Engineer: The target is a RidA family protein from Actinomycetota, and the site is a mostly helical surface with adjoining loops. The binder is an antibody Fv, numbered sequentially along each chain.

Target: MNEIVVPAGIAPPAANYALGVVTTEATRWLHTAGVVATRPDGSVPPSIEEQARTVWNNVGAILEAAAMPIASVVNVTTYVVAGVHLAPVMAARDRFMDGHLAASTLVVVPALARPDWLVEISLVAAR

Starting design: VH: QVQLVQSGAEVKKPGASVKVSCKASGYTFTSYFMHWVRQAPGQGLEWMGRIQPVLGEAKYAPRLQDRVTMTRDTSTSTVYMELSSLRSEDTAVYYCARLEYDDDTLSDYWGQGTTVTVSS VL: DVVMTQSPLSLPVTLGQPASISCKSSQSLLYLDELELLNWFQQRPGQSPRRLIYEASKRDSGVPDRFSGSGSGTDFTLKISRVEAEDVGVYYCMQDLKTPYTFGQGTRLEIK

Backbone model:
């Protein structure tokens, strides 16, 4: 089972995430690759708004194929290229998660592996 | 050319259920939320909920949460909204809508609406 | 729930003149100090709604530039610089910051 950790004496989360998640007696684990905003035809949308939505849709397809619900997501790591507006990226996560809180890290990087990639996300799910 | 085509008008008695379908075409069905919005005669718009078609997970308006179920069939690119325990105040036009834009169109899309009439 | 209040509810306008519709929210619609999550929809008689404005001030594709949105926080305005006959209908603001998403009551625009 997955339980959110709410520690005393430190600042609460600044956004819609959990500071920690404890997983006990999980029998099924999913670790995704770094997921980018490729469409099925291989193209990448130009805007950060559509890239963020596309990345989460691709994450959703992986979760569905693995039979892992949103409620099983325990950790999300987000890489965003410098100079990109973060609000669309965080909004896409919040909307996808529908109030579910996972541990979360967002890091601003100089570049991703391709110059047209603006955001990359990996996650871990456990149930 | 994105298109949302809804099932036809329905007349129901109080206490019954109704299931409205919305068939999507012209875009990647699983990539966008589908919203349901209803409009009672002479009244404004009411958001009922949304479904995330890639996973089939839905979020409902709390007022309707106990009576509404949204589902999808990815093989037919169709979403469904089912409302149970119907009352006269559920008489409305029910719309499906894709509200998230894409870079190509920068637009929303709505179904034509499905009139549901609840009368004894 | 976030309550959206529109004024006026009925707006008769002379063809070619400006129109202005106010929308107030019961709480700030500002997301992360950056995005104003307020939308404007138009519903022409007998038709489905159509979005005109997203993020308070950005026009959807194909929306004429005579439509403009402004405002921040809790106070928002839709303006039509010169009303045309095709603008007759009901206009709704909608917030998409918090579920349940909520609409204003609607403003019926008519040519007098």
């Amino acid at each position: 089972m997955n339980e959110i950790v709410v520690p005393a004496g430190i600042a609460p989360p600044a956004a819609n995430y959990a500071l920690g998640v404890v997983t006990t007696e999980a029998t099924r684990w999913l670790h995704t690759a770094g997921v980018v905003a490729t469409r099925p035809d291989g193209s990448v949308p130009p805007s950060i708004e559509e890239q963020a939505r596309t990345v989460w849709n691709n994450v959703g397809a992986i979760l569905e194929a693995a039979a892992m619900p949103i409620a099983s997501v325990v950790n999300v790591t987000t890489y965003v290229v410098a100079g990109v507006h973060l609000a669309p990226v965080m909004a896409a996560r919040d909307r996808f998660m529908d109030g579910h809180l996972a541990a979360s890290t967002l890091v601003v990087v100089p570049a991703l592996a391709r110059p047209d990639w603006l955001v990359e996300i990996s996650l871990v799910a456990a149930r | 050319q994105v298109q949302l085509v809804q099932s036809g008008a329905e007349v129901k008695k109080p206490g019954a259920s109704v299931k409205v379908s919305c068939k999507a075409s012209g875009y990647t069905f699983t990539s966008y939320f589908m919203h349901w919005v209803r409009q009672a005669p002479g009244q404004g718009l009411e958001w009922m909920g949304r479904i995330q078609p890639v996973l089939g997970e839905a979020k409902y308006a709390p007022r309707l949460q106990d009576r509404v179920t949204m589902t999808r069939d990815t093989s037919t690119s169709t979403v469904y909204m089912e409302l149970s325990s119907l009352r006269s105040e559920d008489t409305a036009v029910y719309y499906c809508a894709r509200l998230e834009y894409d870079d190509d169109t920068l637009s929303d899309y709505w179904g034509q609406g499905t009139t549901v009439t609840v009368s004894s | 729930d976030v309550v959206m209040t529109q004024s006026p509810l009925s707006l008769p306008v002379t063809l070619g003149q400006p129109a202005s519709i106010s929308c107030k929210s019961s709480q700030s619609l500002l997301y992360l100090d950056e995005l104003e999550l307020l939308n404007w929809f138009q519903q022409r008689p007998g038709q489905s709604p159509r979005r005109l404005i997203y993020e308070a001030s950005k026009r959807d594709s194909g929306v004429p530039d005579r439509f403009s949105g402004s405002g921040s926080g809790t106070d928002f305005t839709l303006k039509i610089s010169r009303v045309e006959a095709e603008d007759v209908g009901v206009y709704y603001c909608m917030q998409d910051l918090k579920t349940p998403y909520t609409f204003g009551q609607g403003t019926r625009l008519e040519i007098k």

How do they fit together?

Analyst: All structures and outcomes here are computed predictions, untested by experiment. Heavy-chain CDR-H2 lies across target G60, L63, I70 and F96 and reaches D98, while CDR-H3 meets target S47, E50 and R53. Light-chain CDR-L1 covers target A87, M90 and A91. Both chains contact target R95.

Engineer: In the first trial, is heavy-chain F33L predicted to improve binding, or is it a liability?

Analyst: It's a predicted liability. This CDR-H1 phenylalanine rests against target R95, whereas leucine makes no steady contact, and light-chain Y31 also loses its packing with target A87. An aromatic ring may fill this space better, so F33 stays.

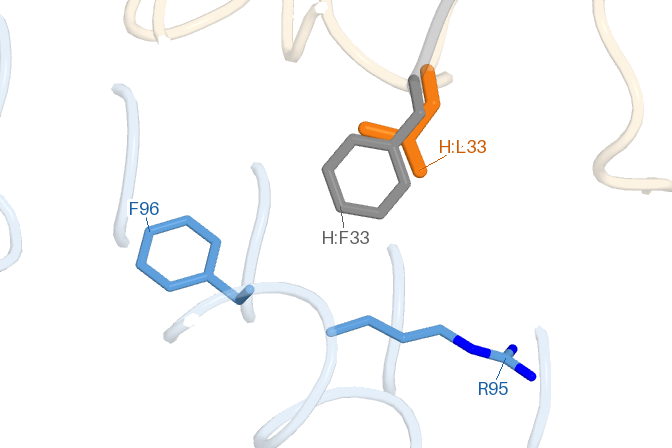
Heavy-chain F33L beside target R95 and F96, with the old side chain gray, the new one orange and target residues blue. The close-ups each come from a single predicted structure, whose polar contacts are dashed; a bond that most other predictions lack is treated as absent in the text.

Engineer: In the model, does light-chain L37F tighten or loosen the complex?

Analyst: It tightens the modelled complex and becomes the running best. Leucine in this CDR-L1 position only grazes target R95, but phenylalanine packs against it, and light-chain L35 gains contact with target P88. The flat ring probably suits arginine's broad side chain.

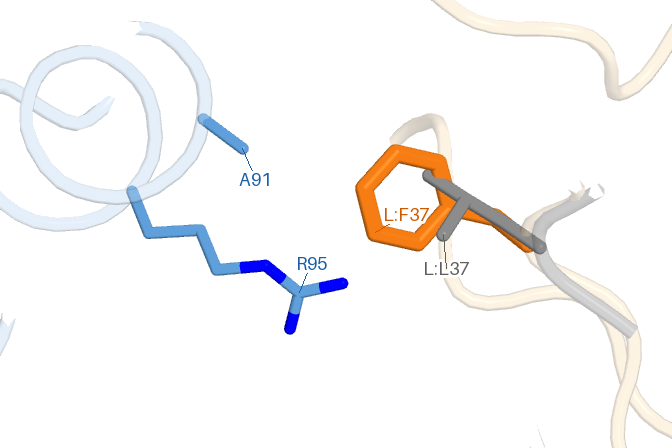
Light-chain L37F with target A91 and R95.

Engineer: How does heavy-chain S107A compare with the running best in predicted affinity?

Analyst: It matches closely and isn't carried forward. Neither serine nor alanine at this CDR-H3 position steadily touches the target, so the hydroxyl appears dispensable.

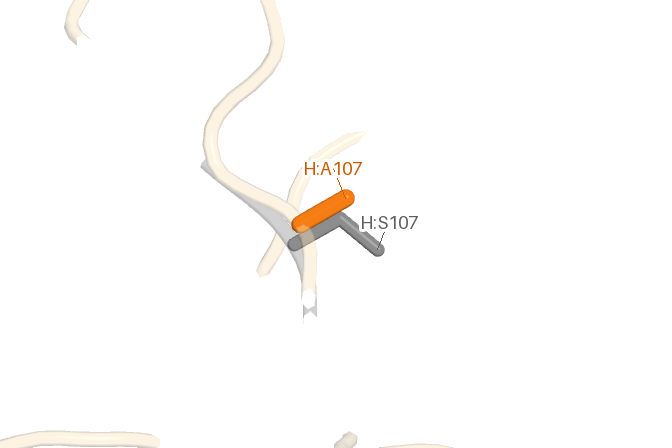
Heavy-chain S107A, with no target residue close enough to draw.

Engineer: Does heavy-chain L55Y show enhanced computed affinity over the running best?

Analyst: No, computed affinity is diminished, so L55 stays. This CDR-H2 leucine nestles among target G60, L63, E64, I70 and F96. Tyrosine gives up G60 and F96, reaching target P69 and hydrogen bonding to the backbone of target M68 and I70. Heavy-chain S31 also loses a hydrogen bond to target N57, and heavy-chain E57 stops packing against I70. The new bonds apparently don't repay a poorer fit in this largely hydrophobic patch.

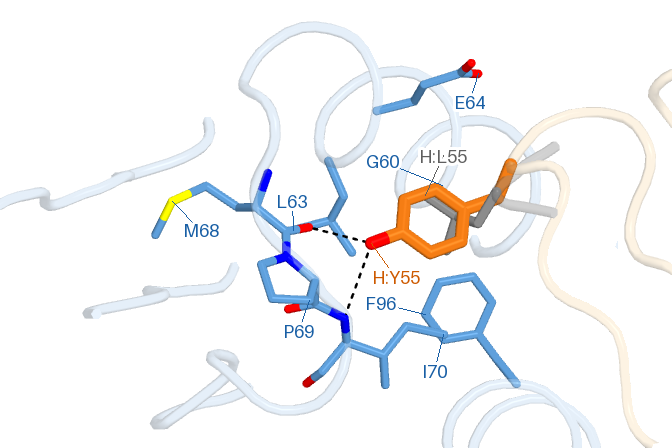
Heavy-chain L55Y among target G60, L63, E64, M68, P69, I70 and F96.

Engineer: Give me a call on light-chain F37Q: keep, cut, or indifferent?

Analyst: Cut; predicted binding worsens. Glutamine swaps the ring's packing against target R95 for a hydrogen bond to it. That suggests broad surface contact is worth more here than one polar link.

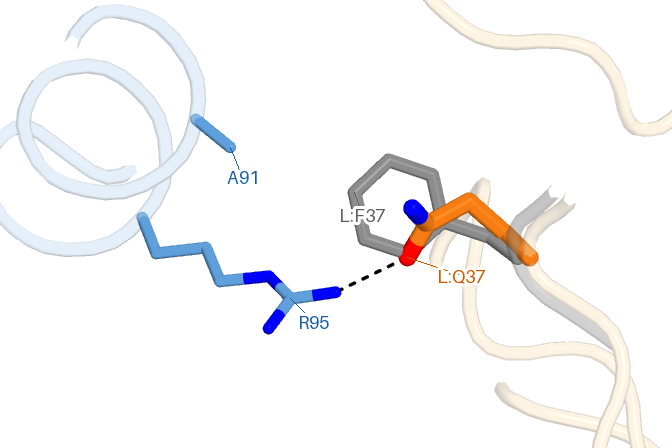
Light-chain F37Q with target A91 and R95.

Engineer: Should heavy-chain Y101K be considered a predicted gain-of-binding variant?

Analyst: No, it's predicted to be neutral, and Y101 stays. This CDR-H3 tyrosine hydrogen bonds to target R53 through its own backbone, while lysine only brushes R53. The contacts don't explain why losing that bond is tolerated.

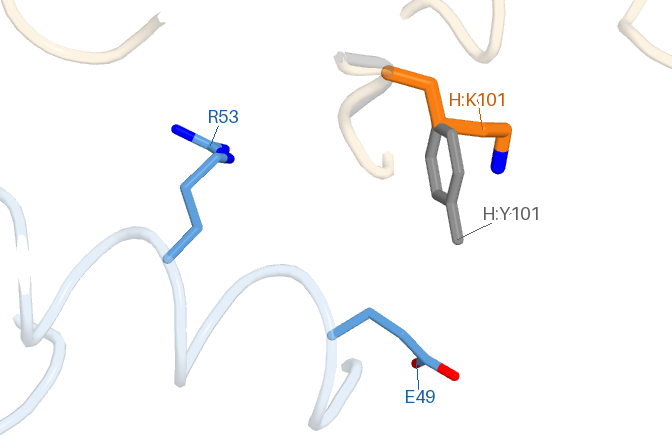
Heavy-chain Y101K with target E49 and R53.

Engineer: Is heavy-chain E57R expected to improve binding, or is it a liability?

Analyst: Neither; the prediction is neutral, so E57 remains. This CDR-H2 glutamate packs against target I70 and hydrogen bonds to its backbone. Arginine keeps only the packing, and heavy-chain Q52 loses its bond to the backbone of target F96. Negative charge doesn't seem essential here.

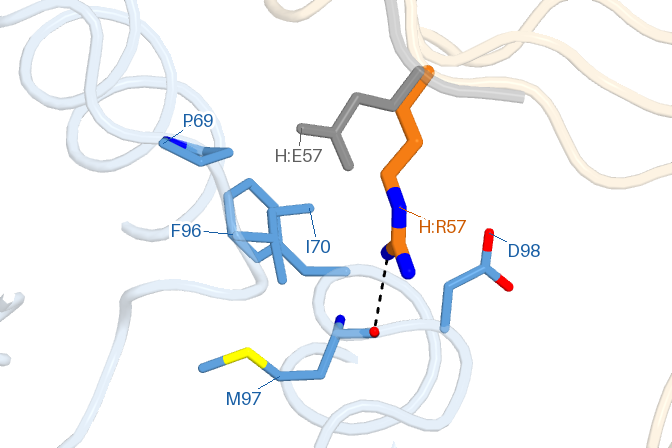
Heavy-chain E57R near target P69, I70, F96, M97 and D98.

Engineer: Does heavy-chain Q52K tighten or loosen the modelled complex?

Analyst: It tightens it in the model, giving a new running best. This CDR-H2 glutamine touches target F96 and bonds to its backbone. Lysine drops that bond, but lies against both target I70 and F96 and forms a salt bridge with target D98. Its hydrocarbon stem and positive tip plausibly suit a hydrophobic patch beside an acid. Meanwhile, heavy-chain V54 gains contact with target N57, heavy-chain S31 loses its bond to N57, and heavy-chain L55 leaves target G60.

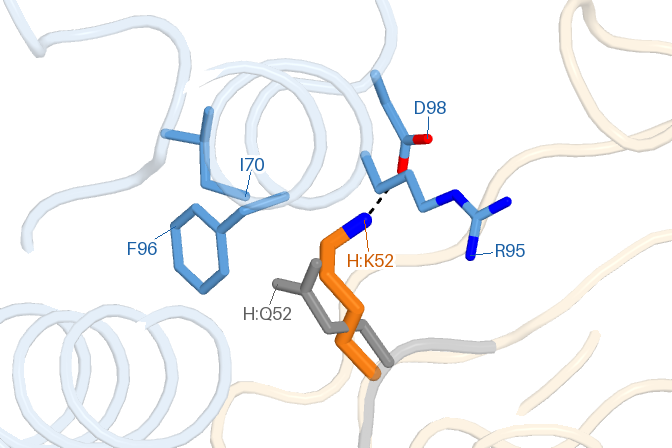
Heavy-chain Q52K with target I70, R95, F96 and D98.

Engineer: What's the call on heavy-chain E57M: keep, cut, or indifferent?

Analyst: Cut; computed binding worsens. Methionine still touches target I70, but loses the bond to its backbone and the contact glutamate now has with target P69, although heavy-chain L55 regains target G60. Arginine loses that bond without penalty, so the bond alone is an incomplete explanation. The position may prefer a polar side chain, or glutamate may matter more with heavy-chain K52 nearby.

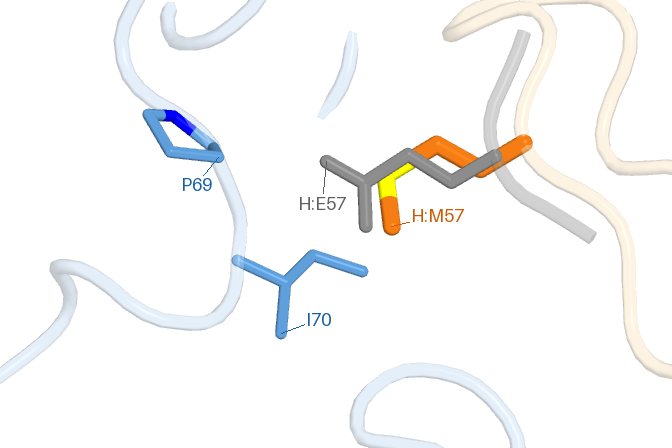
Heavy-chain E57M with target P69 and I70.

Engineer: Does heavy-chain F33Y count as a gain-of-binding variant in the model?

Analyst: No, the modelled effect is neutral, and F33 stays. Tyrosine only skims target R95 and F96. Heavy-chain K52 gains a hydrogen bond to the backbone of F96, while heavy-chain R50 loses one to the backbone of R95, perhaps an even trade. Given leucine's result, the ring seems to matter more than steady contact with R95.

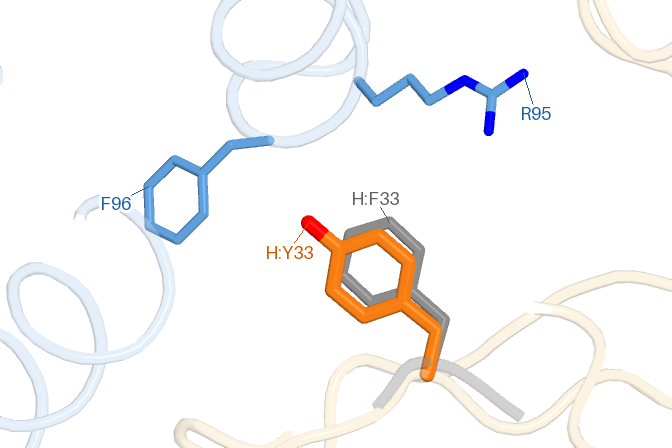
Heavy-chain F33Y with target R95 and F96.

Engineer: Does light-chain D96W improve predicted binding, or is it a liability?

Analyst: Neither; it's predicted neutral and isn't adopted. This CDR-L3 aspartate forms a salt bridge with target R95, and tryptophan substitutes packing while keeping the hydrogen bond from its own backbone. Light-chain Y101 also gains a hydrogen bond to R95. Together these may offset the lost charge pairing.

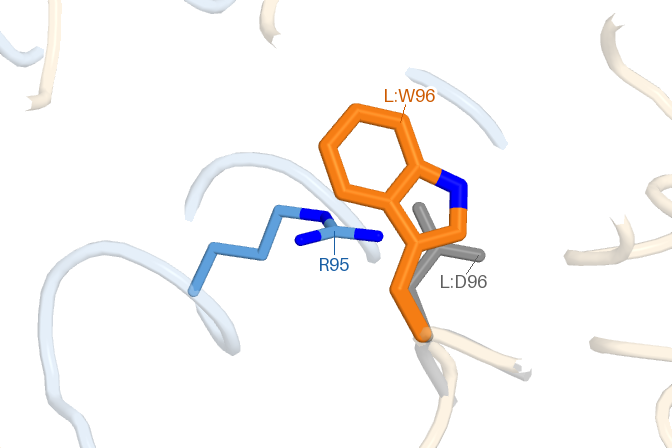
Light-chain D96W with target R95.

Engineer: In the model, does heavy-chain K52L tighten or loosen the complex?

Analyst: It loosens the modelled complex, so K52 stays. Leucine retains target F96 but loses target I70 and the salt bridge to target D98, even as heavy-chain L55 recovers target G60. This supports the idea that lysine's reach and charge matter.

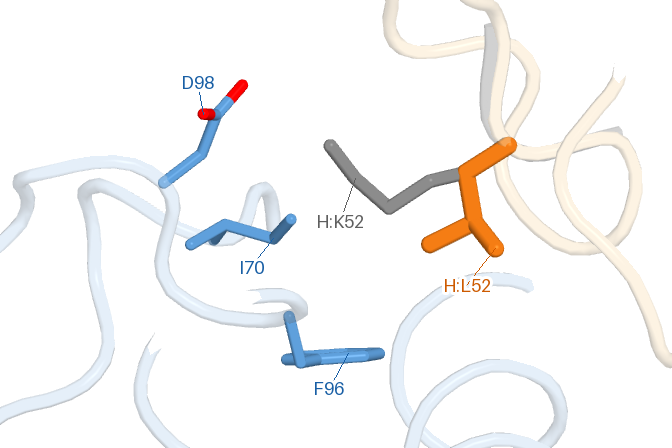
Heavy-chain K52L with target I70, F96 and D98.

Engineer: How does the predicted affinity of heavy-chain P53V compare with the running best?

Analyst: It's predicted to outperform the running best and takes its place. Neither residue at this CDR-H2 position steadily contacts the target. However, neighbouring heavy-chain K52 gains a hydrogen bond to the backbone of target F96, while heavy-chain F33 loses its packing against target R95. Replacing proline may let the loop settle differently. The same bond appears with the neutral heavy-chain F33Y, so it may not be the whole reason.

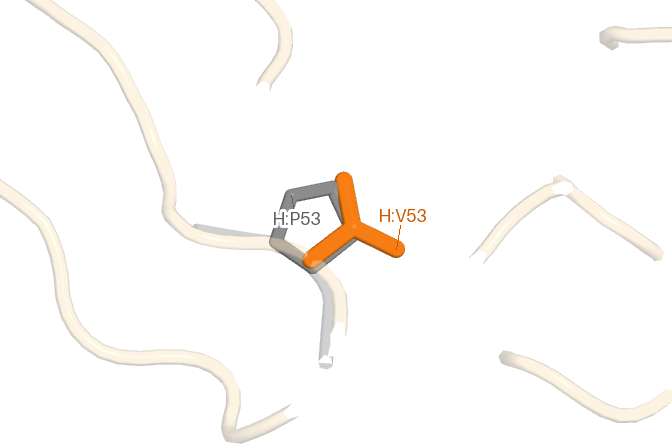
Heavy-chain P53V, with no target residue near enough to draw.

Engineer: Does heavy-chain S31G show enhanced predicted affinity over the running best?

Analyst: No, predicted affinity is comparable, and S31 stays. Serine and glycine at this CDR-H1 position both just graze target N57, so there is probably little to lose.

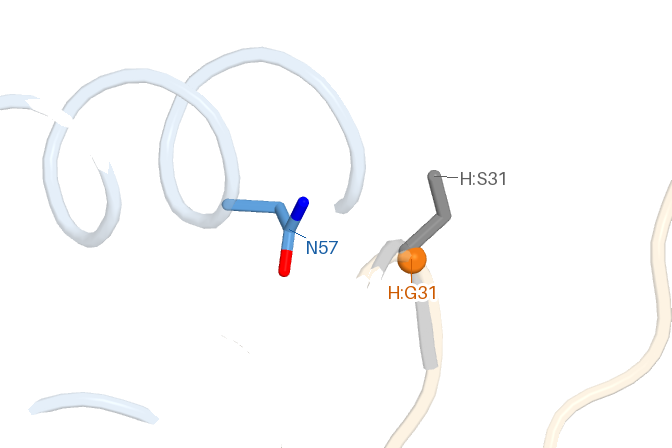
Heavy-chain S31G with target N57.

Engineer: Which design is best overall?

Analyst: The one carrying three replacements: light-chain L37F, heavy-chain Q52K and heavy-chain P53V. It's predicted to be far better than the start, and its interface is modelled with confidence.

Final design: VH: QVQLVQSGAEVKKPGASVKVSCKASGYTFTSYFMHWVRQAPGQGLEWMGRIKVVLGEAKYAPRLQDRVTMTRDTSTSTVYMELSSLRSEDTAVYYCARLEYDDDTLSDYWGQGTTVTVSS VL: DVVMTQSPLSLPVTLGQPASISCKSSQSLLYLDELEFLNWFQQRPGQSPRRLIYEASKRDSGVPDRFSGSGSGTDFTLKISRVEAEDVGVYYCMQDLKTPYTFGQGTRLEIK

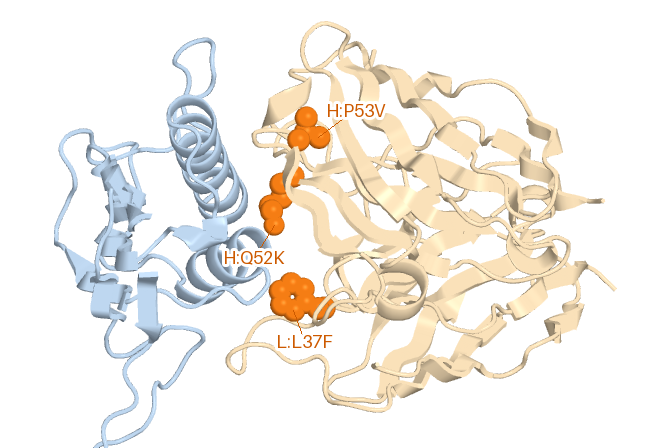
The whole final complex, with the target pale blue, the binder pale orange and side chains that differ from the start as orange spheres.

Engineer: What does this target want from a binder?

Analyst: Around target I70, F96 and D98, the predictions favor a long, positive side chain at heavy-chain 52, valine over proline at heavy-chain 53 and a compact hydrophobic leucine at heavy-chain 55. Glutamate suits heavy-chain 57, where arginine is tolerated at least alongside heavy-chain Q52. Near target R95, they favor aromatic rings at light-chain 37 and heavy-chain 33, while light-chain 96 accepts either aspartate or tryptophan.

Other modelled contacts go untested by these trials: heavy-chain R50 and R72 form salt bridges with target D98 and E64 respectively, heavy-chain D103 hydrogen bonds to target S47, and light-chain Y31 lies along target A87, M90 and A91 while bonding to D94.

The predictions disfavor leucine at heavy-chain 33 or 52, tyrosine at heavy-chain 55, methionine at heavy-chain 57 and glutamine at light-chain 37. At heavy-chain 55 and light-chain 37 in particular, they favor keeping close packing over trading it for new hydrogen bonds.